Designing a minibinder for a Streptomyces STAS domain

The target is a STAS domain-containing protein from Streptomyces, possibly just one domain of it: MTLHQPAGFSVTVEAAEPRTIRLTLQGVLDFESGDEFLDVVGSTLDAHAVEHGPVLRELHMNCAGLRLLDSTGLSALLTLRRRTHPAGITLHLRHRPVQLIRMLALTGTAEYLTARADGTAETVGPGGELADEAESTSS

The starting binder has 93 residues: SRRLRRALRALRFMARVAARNPGVPEQYREGLEFWRDLAERFARYEERGRRVSEERVYVLAEYVAAFLERYARELGDEEAERLLREIRRVVEQ

Folding the sequences together gives this model.
């Protein structure tokens, strides 16, 4: 088998329980690996929903192994949150390396990324928008 | 697509103008420069013919708008308010 791993990036599913999935992220999260990240996590969520139904509530991502995350990598995390929050899935970014902590602080996105999906109103901008129930309902 | 290219142009314009505002406190300047770099990277990929996810660009625009909203509200910055209106126009279409 030839080596086809992305250049220094991987997602490992550590546990997949009905209401909780635990992932480990390792390596470099950038423009290209950001797309792979979204594909792999998306497939994991889809497979989980097929097996258990749409009951997932928490997605824990162990970030200790992220060696480098650039601005395009952050866009992948934000995109994942945009997909998961309407589905009622709360993201947990565990063991954040210093560079991730700093990046989230500079952009003010830590709260957006980890906002609870199950009843806490999101911080609203001009317009007073909240995640509506139609977006959190899976068909 | 035309919507994608328009969104990328607006983000690039906003990031360049906002980053050059001399009255910006450092905490907002670093964030604005981060968003500028991100927008420029996506725009350069699109210009070189690489596939750029429309979803990622729209999500980016939403977060940039949220960042500018905090900045504009706290500083009363007319330029930031103008850029925010442009970003929202793109996101809401």
């Amino acid at each position: 088998m030839t080596l086809h791993q992305p250049a220094g990036f991987s997602v490992t599913v550590e546990a997949a329980e009905p209401r909780t999935i635990r992932l480990t992220l390792q390596g470099v999260l950038d423009f290209e690996s950001g797309d792979e990240f979204l594909d792999v996590v998306g497939s994991t969520l889809d497979a989980h929903a097929v097996e258990h139904g749409p009951v997932l509530r928490e997605l824990h991502m162990n970030c200790a192994g992220l060696r480098l995350l650039d601005s395009t990598g952050l866009s992948a995390l934000l995109t994942l949150r945009r997909r998961t929050h309407p589905a009622g899935i709360t993201l947990h970014l565990r063991h954040r390396p210093v560079q991730l902590i700093r990046m989230l602080a500079l952009t003010g996105t830590a709260e957006y990324l980890t906002a609870r999906a199950d009843g806490t109103a999101e911080t609203v901008g001009p317009g007073g928008e909240l995640a509506d129930e139609a977006e959190s309902t899976s068909s | 697509s035309r919507r994608l290219r328009r969104a990328l142009r607006a983000l690039r314009f906003m990031a360049r103008v906002a980053a050059r505002n001399p009255g910006v406190p450092e905490q907002y300047r670093e964030g604005l420069e981060f968003w500028r770099d991100l927008a420029e990277r996506f725009a350069r990929y699109e210009e070189r013919g690489r596939r750029v996810s429309e979803e990622r660009v729209y999500v980016l625009a939403e977060y940039v708008a949220a960042f500018l909203e905090r900045y504009a509200r706290e500083l009363g910055d007319e330029e930031a308010e103008r850029l925010l209106r442009e970003i929202r126009r793109v996101v809401e279409q």

The site is mostly helical, with hydrophobic target residues such as F31, L74, L78 and L106 set among polar S71, T72 and S75 and charged D35, D70 and R82. The binder meets it with helices 2 and 3 and the loop between them. All structures and effects on binding here are computed rather than measured, each outcome reflecting how a structure prediction model rates the interface. Every trial changes the best binder so far, called the parent.

Trial 1. Binder F42, in helix 2, rests against target F31, T72 and S75. What does F42W do?

Prediction: The variant scores far below the parent and cannot be placed reliably on the target. Tryptophan's larger ring may not fit the space that phenylalanine fills.

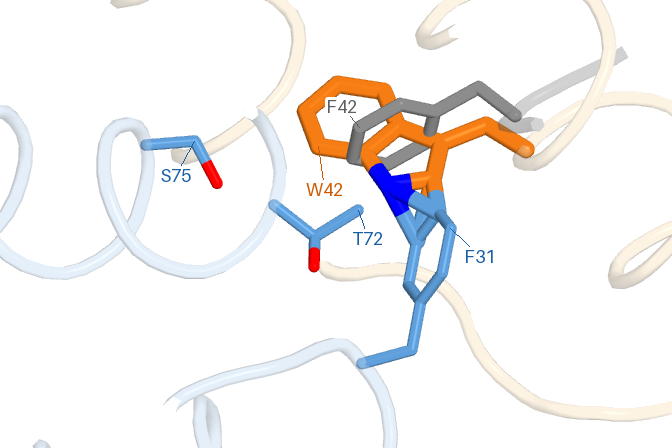
F42W is shown with target F31, T72 and S75, the old side chain gray, the new one orange and the target's residues blue. These views use one predicted model apiece and draw its polar contacts as dashes; only those that persist from model to model count as bonds in the text.

Trial 2. Binder D37, in helix 2, grazes target S71, while loop residue R50 lies against target F31 and pairs with E32. How do D37S and R50P fare together?

Prediction: There is a large predicted loss, and no trustworthy pose. Proline cannot form the salt bridge and may distort the loop, though D37S could also contribute.

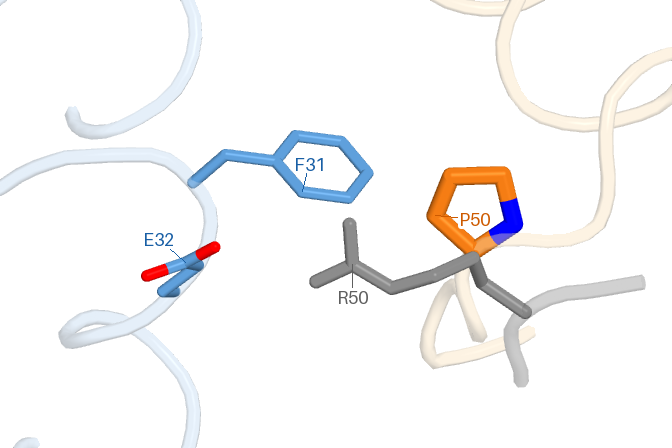
R50P is shown with target F31 and E32.

Trial 3. Binder R41, in helix 2, forms a salt bridge with target D70 and touches T72. What follows from R41L?

Prediction: Predicted affinity is lower. Leucine still touches target T72 but cannot pair with D70, suggesting that the positive charge matters here.

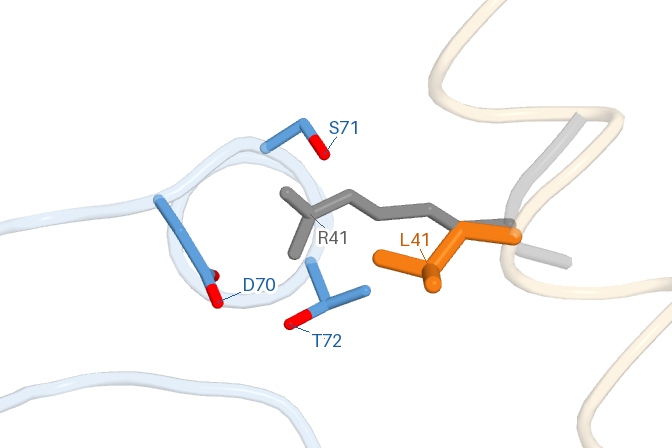
R41L appears beside target D70, S71 and T72.

Trial 4. Binder F42 meets target F31, T72 and S75, whereas binder R70, in helix 3, has no regular partner on the target. What about F42L with R70N?

Prediction: The pair ranks far worse, and its placement is uncertain. Losing the aromatic ring at the interface seems the likelier cause, but this trial does not separate the changes.

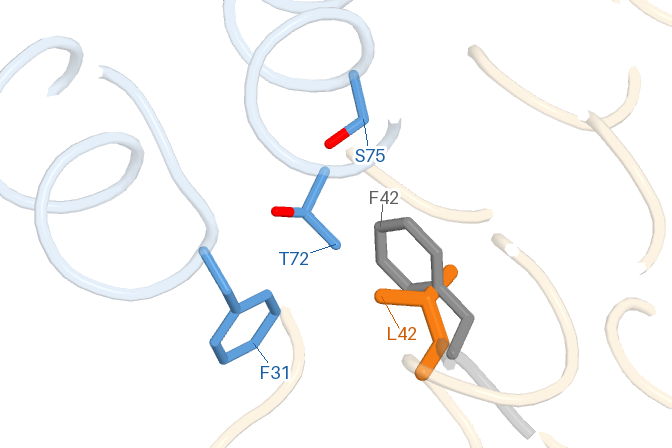
F42L is drawn with target F31, T72 and S75.

Trial 5. Binder L38, in helix 2, sits against target S71 and T72. Binder A65 in helix 3 and E92 in helix 4 make no lasting target contact. What comes of L38A, A65L and E92G?

Prediction: A large predicted gain makes this the parent, with all three changes kept. Binder A38 touches target S71 and forms a backbone hydrogen bond with it. Binder L65 and G92 still lack steady partners, and binder E62 no longer leans on target R82. Alanine's small size may let helix 2 settle closer, although its share of the effect is not isolated.

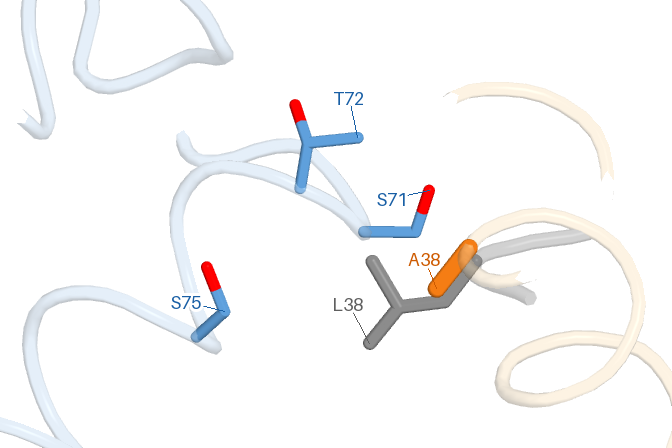
L38A is shown with target S71, T72 and S75.

Trial 6. Binder A38 adjoins target S71. Binder R56, in helix 3, pairs with target D35, touches target G34 and L38, and hydrogen-bonds to target S75 and the backbone of D30, F31 and T72. How does A38T with R56L compare?

Prediction: It is far inferior by the score, with no dependable pose. Branched threonine may crowd a tight spot, and leucine lacks arginine's polar tip. Either or both could be responsible.

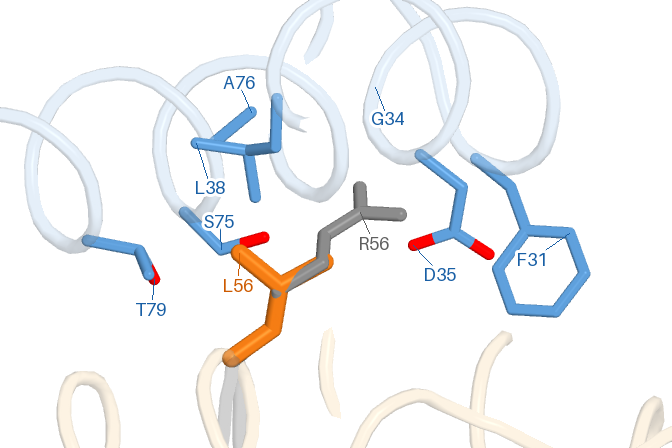
R56L, laid onto the parent's pose, is shown with target residues including F31, D35 and S75.

Trial 7. In helix 2, binder F34 touches target S71, L74, M103 and T107, and binder W35 touches target L74, L78, T107 and T109. In the loop, binder V52 meets target F31. What happens with F34S, W35Q and V52Q?

Prediction: Predicted affinity is much lower, and no clear binding arrangement emerges. Making three hydrophobic side chains polar probably removes too much packing, though their separate costs are unknown.

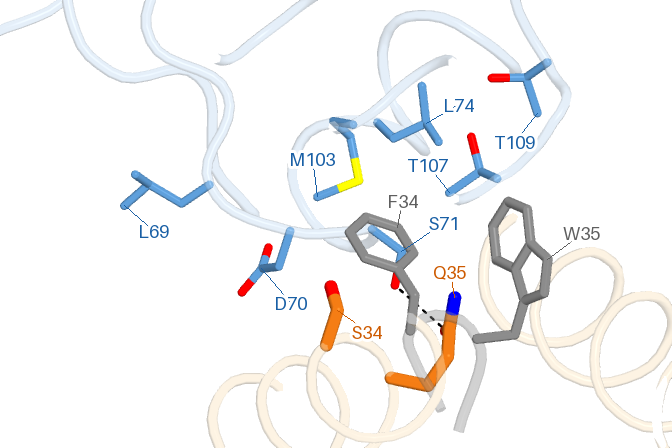
F34S and W35Q appear with target residues including L74, M103 and T107.

Trial 8. Binder F34 lays its ring against target S71, L74, M103 and T107. What does F34I do?

Prediction: It scores above the parent and is carried forward. Isoleucine keeps target S71 and T107 and trades L74 and M103 for L106, while binder R50 loses its packing against target E32. A smaller aliphatic side chain may suit this patch better than a rigid ring.

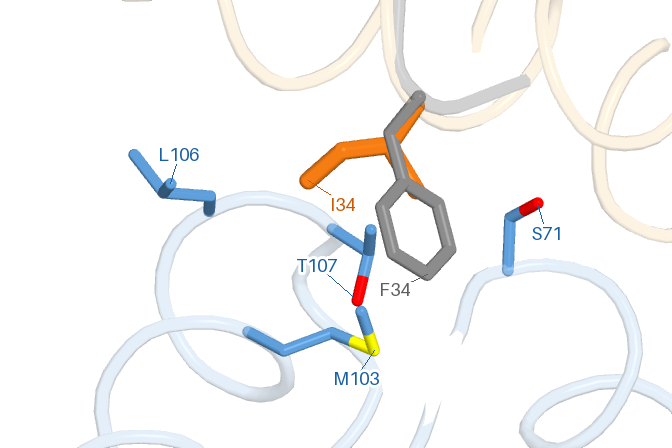
F34I is shown with target S71, M103, L106 and T107, the old binder laid onto the new pose.

Trial 9. Binder R56 bonds to target D35, S75 and the nearby backbone. How does R56L fare alone?

Prediction: The predicted loss is large. Leucine touches target G34, S75 and A76 and makes a backbone hydrogen bond with S75, but the salt bridge and arginine's hydrogen bonds vanish. Elsewhere, binder Y63 lets go of target G108 and T109. Hydrophobic contact apparently cannot replace the polar network.

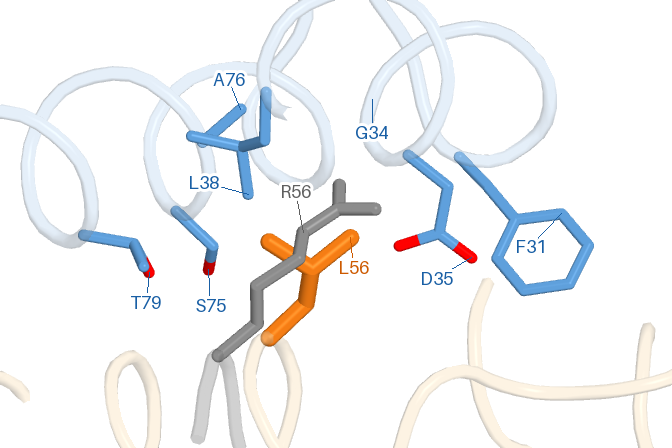
R56L is drawn with target residues including G34, D35, S75 and A76.

Trial 10. Binder V59, in helix 3, nestles against target L78, T79 and R82. What is the effect of V59Q?

Prediction: The variant ranks worse. Glutamine gains a hydrogen bond to target R82 but leaves L78, and binder E55 loses its salt bridge with target R83. The new bond seems not to repay those losses.

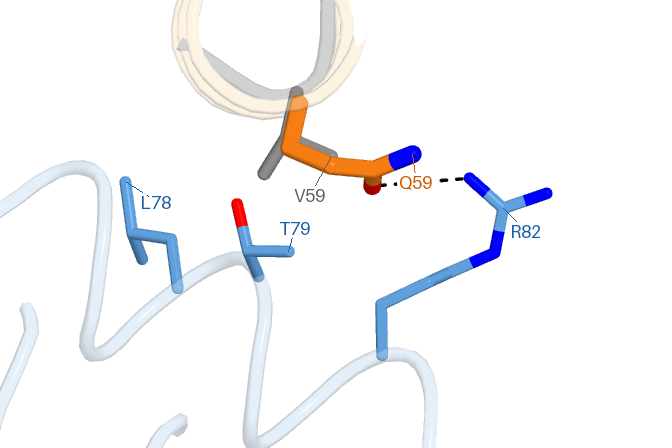
V59Q appears beside target L78, T79 and R82.

Trial 11. Binder E30, in helix 2, pairs with target R102 and touches L106. Binder I34 meets target S71, L106 and T107, and binder R51, in the loop, brushes target F31 and D35. What do E30M, I34V and R51E bring?

Prediction: Predicted affinity is about the same, so the parent stays. Methionine keeps target L106 without the salt bridge, valine exchanges target L106 for M103, and glutamate only skims target F31. These positions seem tolerant, unless opposing effects cancel.

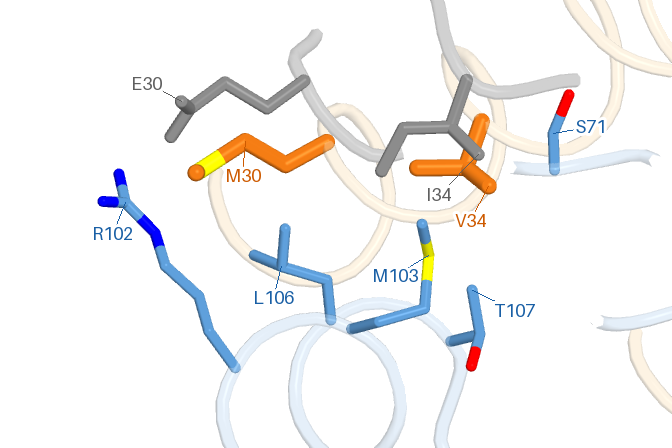
I34V and E30M are shown with target S71, R102, M103, L106 and T107.

Trial 12. In helix 3, binder L60 lightly touches target S75 and L78. Binder Y63 lies against target L78, T109 and Y112 and hydrogen-bonds to the backbone of G108. Where do L60F and Y63I leave the design?

Prediction: It scores below the parent. Phenylalanine only grazes target S75, while isoleucine keeps target L78 and Y112 but loses T109 and G108. Tyrosine's reach and hydroxyl group may be missed, though the added bulk at position 60 could also matter.

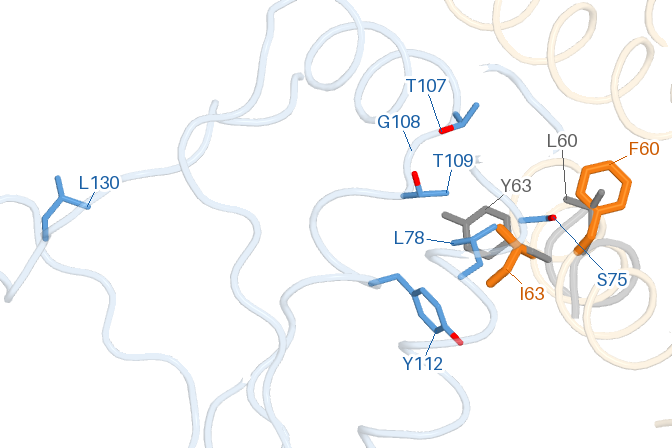
Y63I and L60F are drawn with target residues including S75, L78, G108 and Y112.

Trial 13. Binder I34 contacts target S71, L106 and T107. How does I34L compare?

Prediction: It ranks about level with the parent and is not kept. Leucine holds target L106 and T107 and swaps S71 for M103, suggesting that aliphatic character matters more than exact branching.

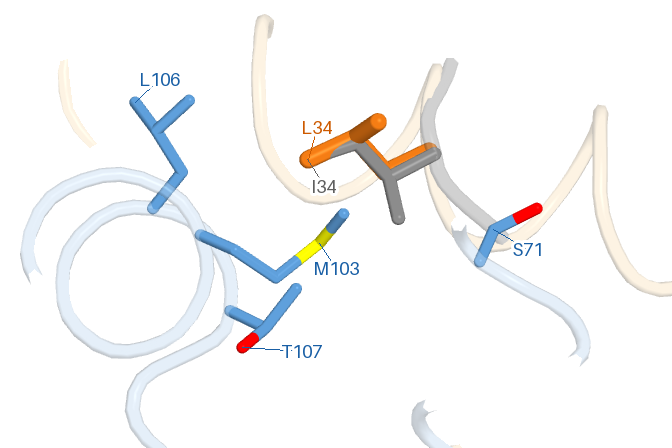
I34L is shown with target S71, M103, L106 and T107.

Trial 14. Binder R56 makes its polar bonds around target D35 and S75, while binder E69, in helix 3, has no consistent target contact. What results from R56M with E69S?

Prediction: The pair is inferior by the score. Methionine lies along target L38, S75, A76 and T79, with a backbone hydrogen bond to S75. It has no charge to pair with target D35, which is the likely cost, although E69S is not tested separately.

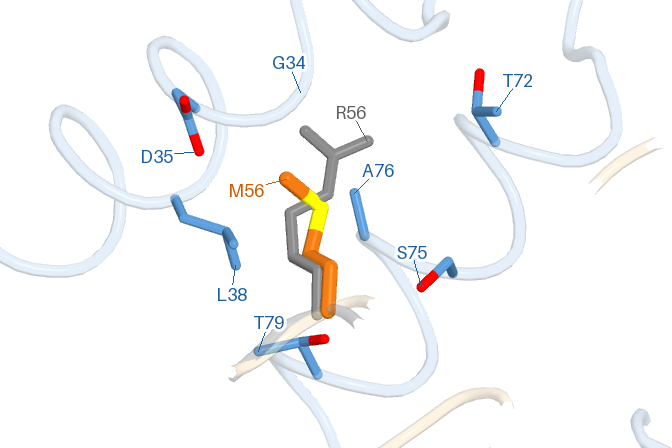
R56M appears with target residues including D35, L38, S75 and T79.

Trial 15. Binder R56 pairs with target D35 amid its hydrogen bonds, and binder Y58, also in helix 3, just reaches target R82. What about R56K with Y58H?

Prediction: There is no clear predicted gain or loss, and the parent stands. Lysine keeps the salt bridge and touches target L38 and T79 without arginine's hydrogen bonds, while histidine only brushes target R82. Beside the leucine and methionine results, this suggests that positive charge is the main need at position 56.

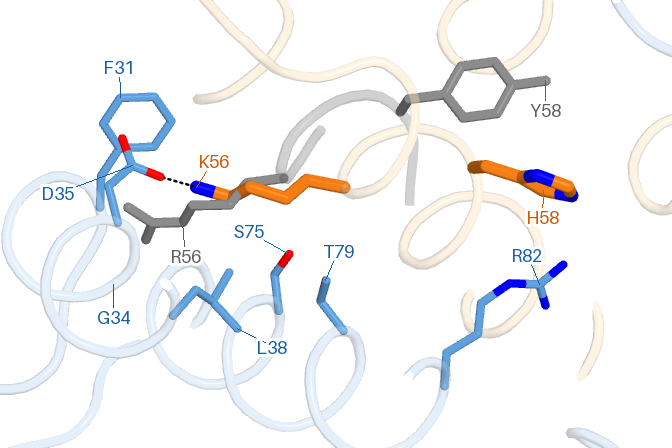
R56K and Y58H are shown with target residues including D35, L38, T79 and R82.

Trial 16. Binder F42 spans target F31, T72 and S75. What does F42L do by itself?

Prediction: Predicted affinity is far lower. Leucine reaches only target F31, and binder R56 loses its bond to the backbone of target D30. Since tryptophan also ranks far worse, this spot appears to need phenylalanine's particular size and flat shape.

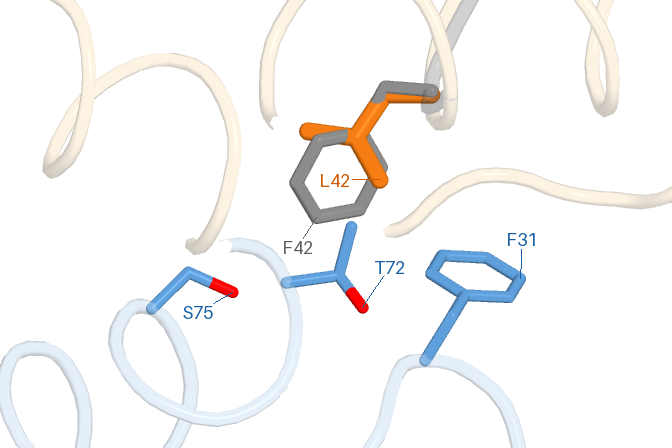
F42L appears beside target F31, T72 and S75.

Trial 17. In the current parent, binder R41 touches target T72 but lacks its earlier salt bridge. Binder I87, in helix 4, makes no persistent target contact. How do R41K and I87L fare?

Prediction: The variant is superior by the score, and both changes are kept. Lysine pairs with target D70 while still touching T72. Its shorter side chain may position the charge better, though I87L could contribute through the binder's own fold.

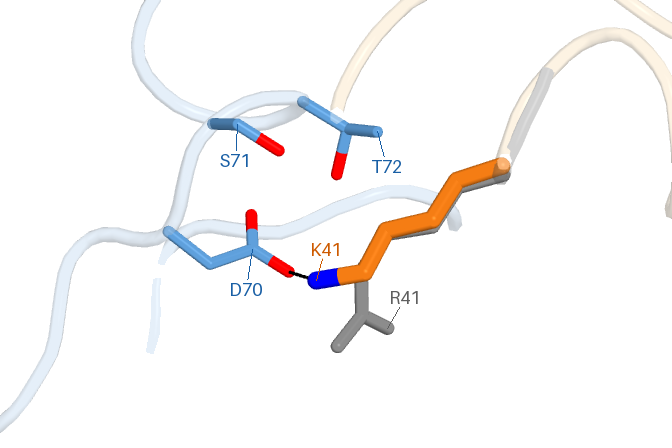
R41K is shown with target D70, S71 and T72.

The best design carries F34I, L38A, R41K, A65L, I87L and E92G. It ranks far better than the start, and its interface is predicted with confidence: SRRLRRALRALRFMARVAARNPGVPEQYREGLEIWRDAAEKFARYEERGRRVSEERVYVLAEYVLAFLERYARELGDEEAERLLRELRRVVGQ

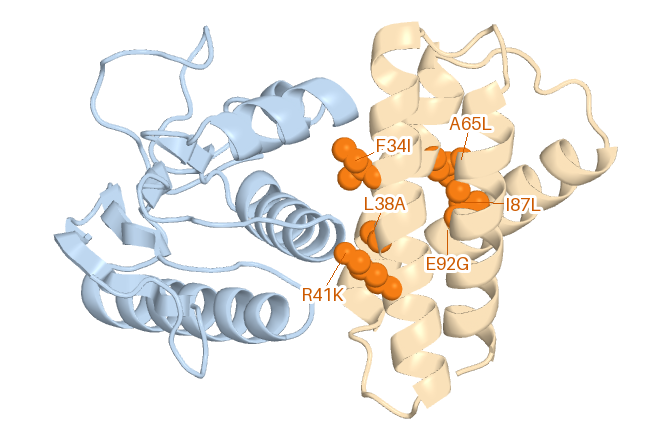
The final complex shows the target in pale blue and the binder in pale orange, with side chains that differ from the start as orange spheres.

Against this target, the predictions favor a binder with phenylalanine at 42, lying across target F31, T72 and S75, and positive charges at 56 and 41, facing target D35 and D70 respectively. They prefer a medium-sized aliphatic residue at 34, near target L106 and T107, and valine over glutamine at 59, against target L78. Less certainly, because the evidence comes from combined changes, they favor small alanine at 38 beside target S71, tryptophan at 35 against target L74, and tyrosine at 63 reaching target G108. They weigh against resizing binder F42, removing the charge at 41 or 56, and making the binder's hydrophobic contacts polar, and they give reason for caution about proline in the connecting loop.